The target is a YCII-related domain-containing protein from Bacteroidota.

Target sequence, which may cover just one domain: MKRLKLIWDFHGPDAQKTAEHHEIHLKQFIEREKLPLNVTGAEQISDVHSTAFLVVYEDGMIAVRDALKPHRGEWYEG

Starting binder sequence: SEDAEVRAILDDLLRGIDPRVARRIRRRIRRAFRRNPEFGRQFVRAARRSPRARREFRRAFREQAARGGRDVDADLLINIWRIADDYANQ

Here is the predicted structure of the unmutated complex.
């Protein structure tokens, strides 16, 4: 089954700190909801742009999207 | 039926796109609706209720077609769901 990387973008001088805090929330969400995949991250794109991400299976996308409202998605190959 | 209605809506929204690309988009969207039936219901509601939702759907499909490639991007599914969610319950 295909997997999606659900992505949140954060901008500004505190972007990386915000992304890291969001990833902690994503890990807690995985544990609370007992999601089948435990793949998250926080990535710095620039001094003023960072992302957080969570990987889901395609058939779990809607429930997670509705709960957490990611900004965008990519197919996940990793 | 809902399946026939989804097809009719997609045929309208994909009008003007290269038929080979439109077929790939249609197939991916219909698969997404089988995987997530609420997605299909909200898509139909948004498209029926909102000319603005239909314009946003068309724009998303045209942008996907313009990017090229053999696969439909996952971001299309996220964008179509966002549009559906935004307009189905206005």
């Amino acid at each position: 089954m295909k997997r999606l990387k659900l992505i949140w973008d954060f901008h500004g001088p505190d972007a990386q700190k915000t992304a890291e805090h969001h990833e902690i929330h994503l890990k807690q969400f995985i544990e609370r909801e007992k999601l089948p995949l435990n793949v998250t991250g926080a990535e710095q794109i620039s001094d003023v742009h960072s992302t957080a991400f969570l990987v889901v299976y395609e058939d779990g996308m809607i429930a997670v999207r509705d709960a957490l409202k990611p900004h965008r998605g990519e197919w996940y190959e990793g | 039926s809902e399946d026939a209605e989804v097809r009719a809506i997609l045929d309208d929204l994909l009008r003007g796109i290269d038929p080979r690309v439109a077929r790939r988009i249609r197939r991916r969207i219909r698969r997404a609706f089988r995987r997530n039936p609420e997605f299909g219901r909200q898509f139909v509601r948004a498209a029926r209720r909102s000319p603005r939702a239909r314009r946003e759907f068309r724009r998303a499909f045209r942008e996907q077609a313009a990017r090229g490639g053999r696969d439909v991007d996952a971001d299309l599914l996220i964008n179509i769901w966002r549009i559906a969610d935004d307009y189905a319950n206005q």

Every structure and outcome described here is a computed prediction, and none comes from measurement.

## Variant 1: R28→F

Changing R28→F in the binder's second helix gives a variant that is predicted to bind worse than its parent, the starting design. In the parent, R28 forms a salt bridge with target E58 and lies against target W75, although it also sits near the like charge of target K2. Phenylalanine could plausibly rest on a tryptophan, but it cannot pair with a glutamate. The variant has no reliable modelled placement on the target, so its contacts are unknown, but the salt bridge may be worth more than relief from the nearby positive charge. R28 stays.

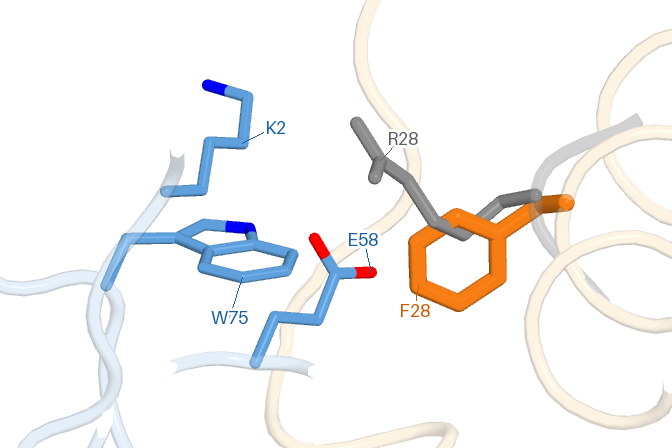
R28→F beside target K2, E58 and W75, with the old side chain in gray, the new one in orange and target residues in blue. Dashes in these pictures mark polar contacts in a single prediction; the discussion ignores those that don't recur across predictions.

## Variant 2: D75→A

With D75→A, in the fifth helix, the binder is predicted to bind worse. The parent's D75 rests against target R72 and hydrogen bonds to the backbone of target G73, both in a strand, and a further hydrogen bond joins its own backbone to that of G73. Alanine keeps the backbone groups but offers no polar side chain. The prediction settles on no clear binding arrangement, which suggests that the side chain's hold on this strand matters. The change is dropped.

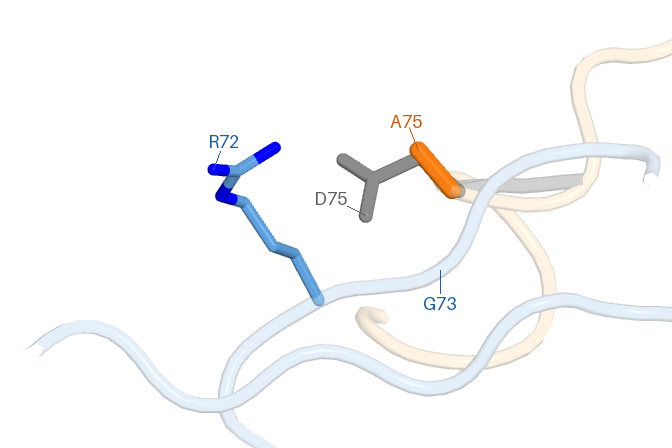
D75→A with target R72 and G73.

## Variant 3: A74→S

The neighboring change A74→S is predicted to bind far worse. Binder A74, also in the fifth helix, fits against target L4, E74 and W75. Serine adds only a hydroxyl, but that group is costly to bury without a hydrogen-bonding partner, and serine is also less favorable in a helix. Either effect could explain why this variant cannot be placed with confidence. The parent keeps its alanine.

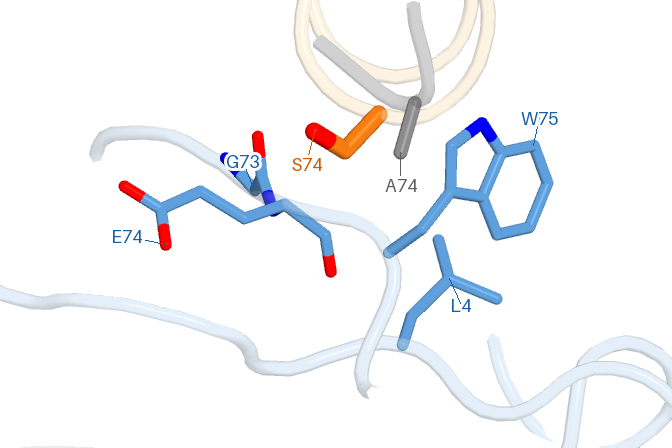
A74→S overlaid on the parent's pose, with target L4, G73, E74 and W75.

## Variant 4: L77→N

Replacing binder L77 with asparagine, L77→N, gives a design predicted to bind worse. From the fifth helix, the leucine contacts target M61 and W75, two large hydrophobic side chains. Asparagine puts a polar amide in that greasy setting, where it probably gives up favorable contact with water for little return. No dependable model of the complex emerges, and L77 is retained.

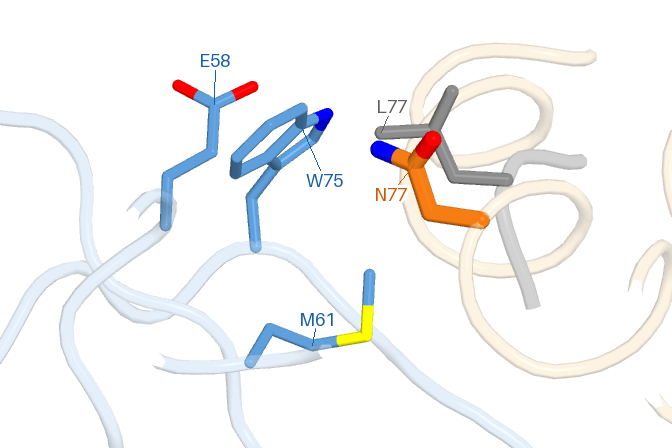
L77→N among target E58, M61 and W75.

## Variant 5: R28→K

The binder with R28→K is predicted to bind far worse, and its position on the target is uncertain. Lysine preserves the charge that pairs R28 with target E58, so charge alone appears insufficient. Arginine reaches farther and ends in a flat guanidinium group, which may let it engage E58 while lying against target W75. Neither lysine nor phenylalanine offers that combination, though the contacts do not explain why lysine fares the worse of the two. The parent is unchanged.

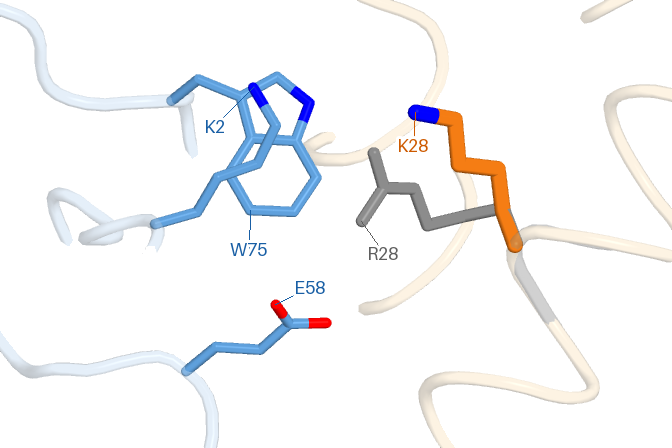
R28→K superimposed on the parent's pose, near target K2, E58 and W75.

## Variant 6: R28→A and F39→Q

Together, R28→A and F39→Q yield a variant predicted to bind worse. Alanine removes the side chain that reaches target E58 and W75. Glutamine replaces a ring in the binder's third helix that sits on target M61 and I62, making a hydrophobic contact polar. Either change could account for the lack of a well-defined complex, and this variant cannot separate them. Neither is carried forward.

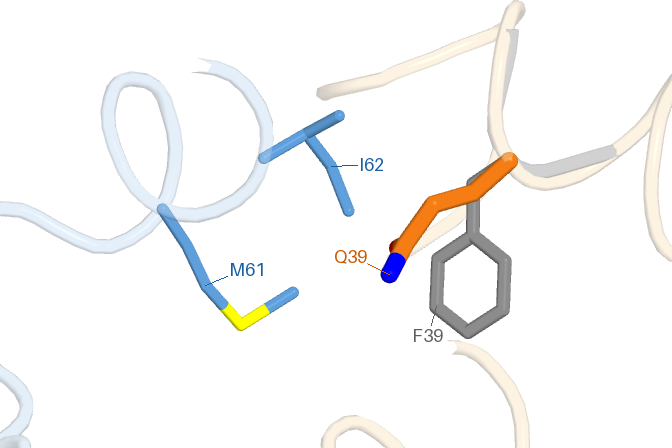
F39→Q, with the variant laid onto the parent's pose, beside target M61 and I62.

## Variant 7: D75→N

With D75→N, the binder is predicted to bind better. Like the aspartate, N75 lies against target R72 and hydrogen bonds to the backbone of target G73, although the backbone-to-backbone bond is not seen in this model. A negative charge is evidently dispensable here, even beside an arginine. An amide can both donate and accept hydrogen bonds and is cheaper to bury than a carboxylate, which may suit the target's strand while keeping the polar contact that alanine lacks. This variant becomes the parent.

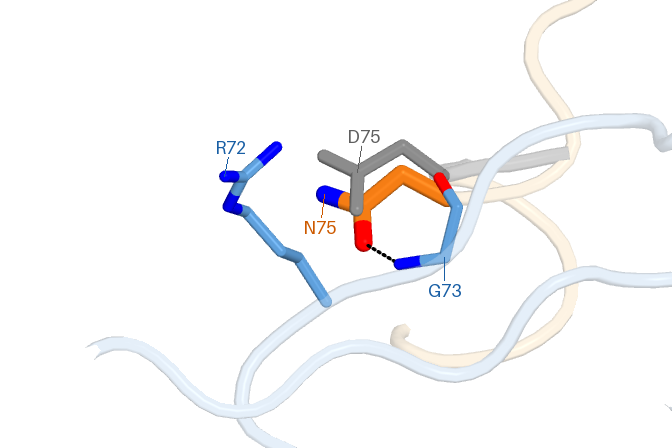
D75→N next to target R72 and G73.

## Variant 8: A32→G

A32→G, in the binder's second helix, is predicted to bind worse. The alanine only grazes target E58, and glycine makes no consistent contact with the target. So slight a contact may not be the whole explanation. Glycine also loosens helices, and this helix carries binder R28 one turn away. A32 is kept.

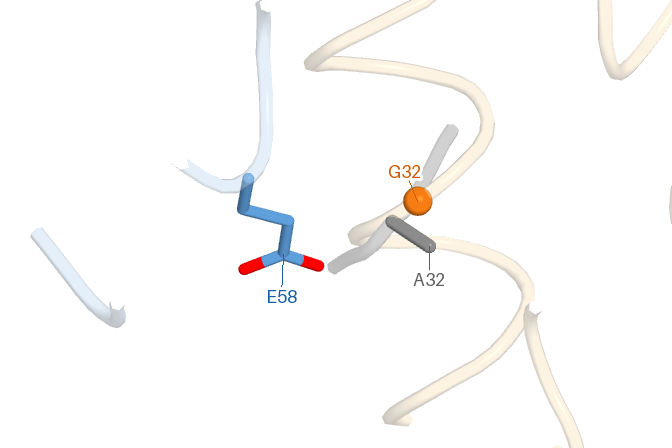
A32→G near target E58.

## Variant 9: V72→F and N75→L

The variant combining V72→F and N75→L is predicted to bind far worse. Binder V72 lies in the loop before the fifth helix and hydrogen bonds through its backbone to target W75. Phenylalanine could in principle keep that bond, but its bulk might shift the loop. Leucine at binder position 75 has no polar group for the backbone of target G73. With no trustworthy model of the complex, the loss cannot be assigned to either change, and both are discarded.

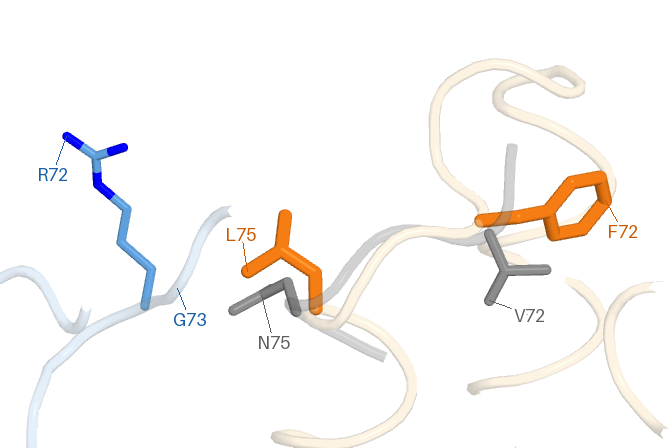
V72→F and N75→L overlaid on the parent's pose, with target R72 and G73.

## Variant 10: V72→I and L77→D

Pairing V72→I with L77→D also gives a binder predicted to bind far worse. Isoleucine adds a single carbon to the loop residue whose backbone bonds to target W75. Aspartate puts a charge where leucine meets target M61 and W75, not far from the acidic target E58. The earlier result with asparagine makes L77→D the likelier cause, but the changes are not separated and the bound arrangement is unresolved. The parent keeps both original residues.

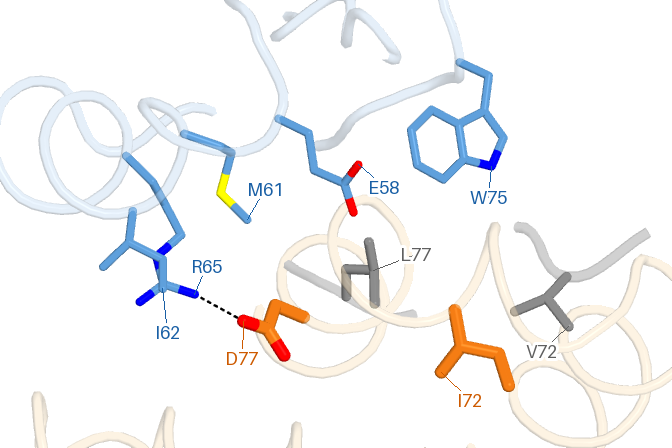
V72→I and L77→D, with target E58, M61, I62, R65 and W75.

## Variant 11: N36→Q and D85→S

Making N36→Q and D85→S together produces a variant predicted to bind better. In the current parent, loop residue N36 hydrogen bonds to the backbone of target E58 and touches target D59 and I62. The longer glutamine keeps all of these contacts. In the fifth helix, binder D85 forms a salt bridge with target R65 but lies close to the like charge of target D66, whereas serine only brushes those two residues.

Giving up the salt bridge may be offset by removing the repulsion. Binder I78 also gains contacts with target L4 and L6, hinting that the helix seats a little differently. Neither change can be credited alone, and both pass into the new parent.

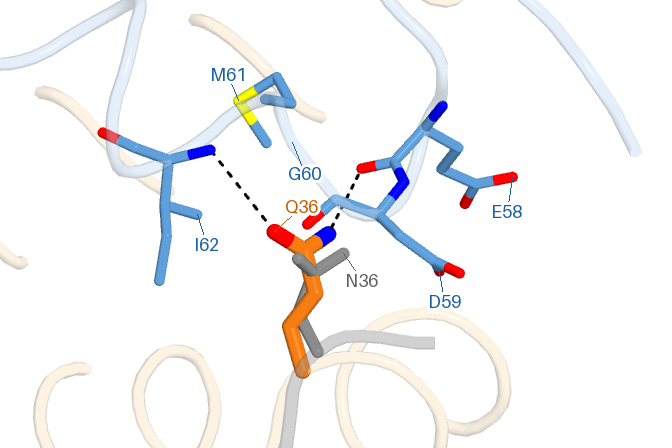
N36→Q beside target E58, D59, G60, M61 and I62.

## Variant 12: D71→N

After D71→N, the binder is predicted to bind about as well as its parent. This loop position makes no lasting contact with the target as either aspartate or asparagine, so its charge seems to matter little. The same substitution helps at binder position 75, where the side chain does meet the target. The parent retains D71.

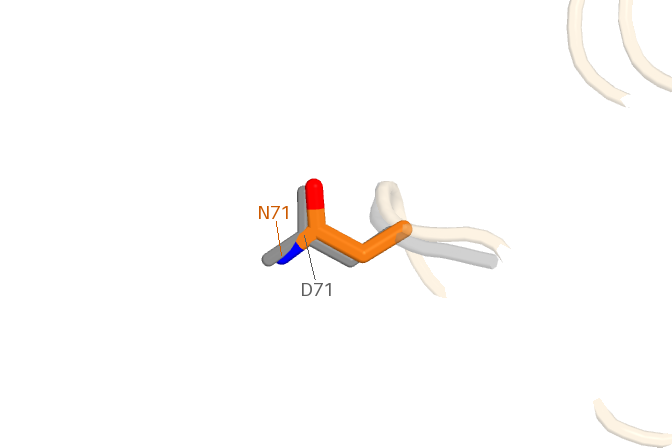
D71→N, with no target residue close enough to be drawn.

## Variant 13: F39→Q

On its own, F39→Q is predicted to bind far worse, and the variant has no convincing placement on the target. The parent's phenylalanine covers target M61 and I62, and a flexible, polar glutamine is probably a poor substitute on that hydrophobic patch. The drop is larger than when this change accompanied R28→A, but the parents differ, so the comparison does not show that alanine compensates. F39 remains.

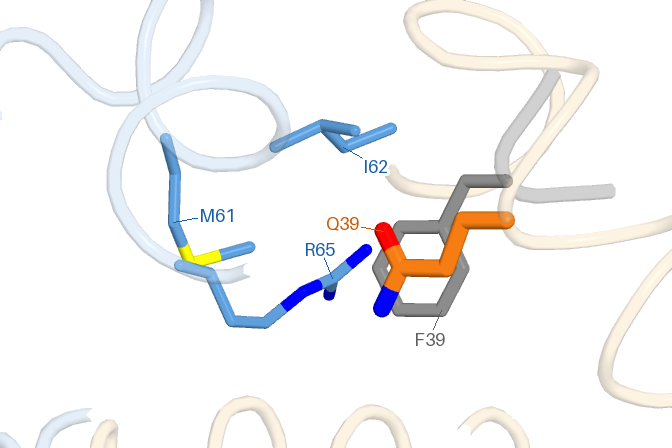
F39→Q facing target M61, I62 and R65.

## Variant 14: N79→Q

Lengthening a side chain in the fifth helix by N79→Q gives a design predicted to bind far worse. Binder N79 has no persistent contact with the target, and the variant yields no reliable complex to inspect. The contacts do not explain this result, although an indirect effect on the binder's own structure is possible. The change is not kept.

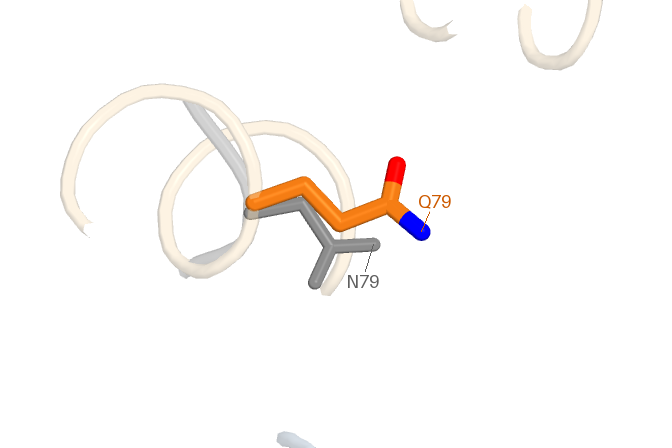
N79→Q, with no target residue near enough to show.

## Variant 15: V72→W

The binder carrying V72→W is predicted to bind far worse. The valine's backbone hydrogen bond to target W75 disappears, and the tryptophan finds no stable contact of its own. Instead, binder D71 bonds to the backbone of target W75 and presses against target E74, bringing two negative charges together.

The effects spread: binder R28 loses contact with target W75, binder A74 with target L4, and binder N75 with target R72. The large ring appears to rearrange the loop and unsettle its surroundings, showing how a side chain can matter even where the contact is made by the backbone. V72 stays in the parent.

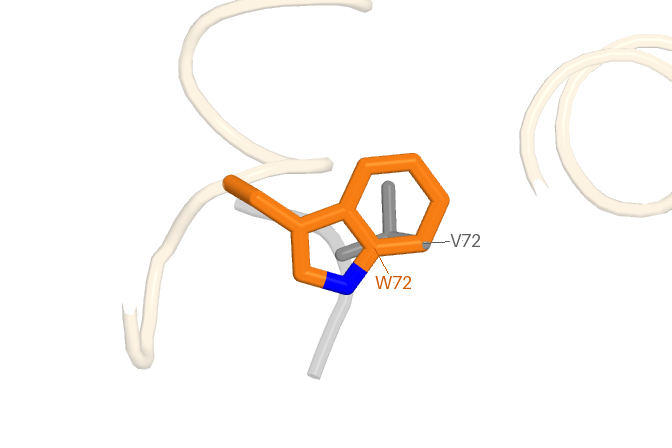
V72→W, with no target residue within range to be drawn.

## Variant 16: N75→Q

Extending the amide by N75→Q gives a variant predicted to bind better. Glutamine still rests against target R72 and hydrogen bonds to the backbone of target G73. The backbone-to-backbone bond with G73, which is present in the current parent's model, drops out, as do the contacts of binder I78 with target L6 and binder W81 with target R65.

These losses do not explain an improvement. Glutamine favors helices more than asparagine does, and its extra reach may allow a more comfortable hydrogen bond. The change is kept.

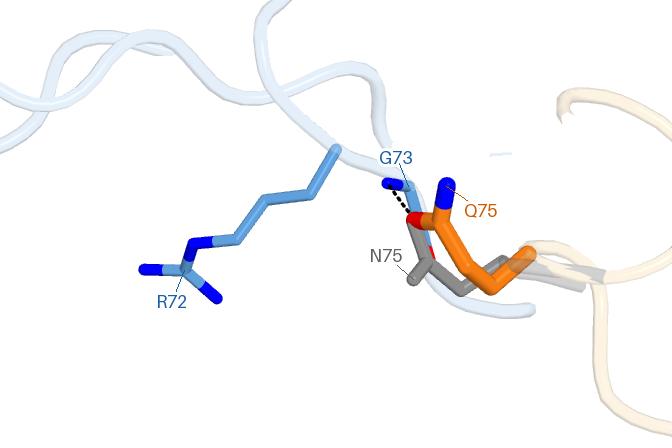
N75→Q alongside target R72 and G73.

## The final design

The best design overall is variant 16, which differs from the start by N36→Q, D75→Q and D85→S. It is predicted to bind far better than the starting design, and its interface is modelled with confidence.

Final binder sequence: SEDAEVRAILDDLLRGIDPRVARRIRRRIRRAFRRQPEFGRQFVRAARRSPRARREFRRAFREQAARGGRDVDAQLLINIWRIASDYANQ

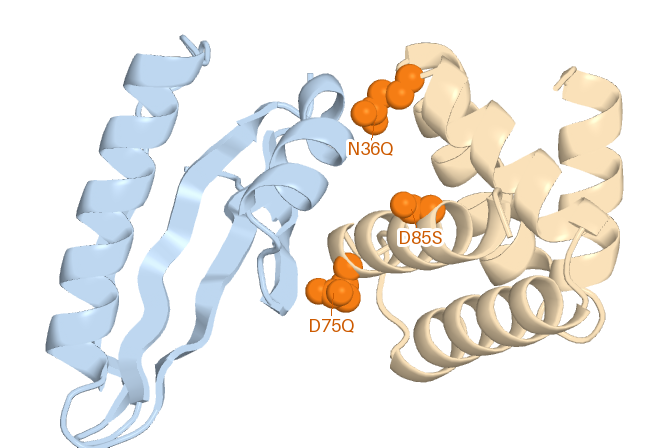
The final complex, with the target in pale blue, the binder in pale orange and the side chains that differ from the start as orange spheres.

## What this target wants

The predictions favor hydrophobic side chains over target L4, M61, I62 and W75. In the final design, binder F39 covers M61 and I62, the small A74 fits against L4, E74 and W75, and L77 meets E58 and W75. Polar replacements at all three binder positions are predicted to weaken binding. Binder I78 lies against target L4, R65 and G73, while binder W81 contacts target I62 and hydrogen bonds to target D66, but neither position is varied here.

Around this patch, the favored polar groups are specific. Binder position 28 does best with arginine, which pairs with target E58 and lies on target W75. Binder position 75 suits a neutral amide, preferably glutamine, bonding to the backbone of target G73. Binder Q36, which bonds to the backbone of target E58, and the uncharged S85 are favored as a pair, with their separate contributions unknown.

The predictions argue against bulk at binder position 72, where valine preserves the backbone bond to target W75, and against glycine at binder position 32. They also discourage assuming that a conservative change is harmless, since R28→K, A74→S and N79→Q each bring a large predicted loss of binding.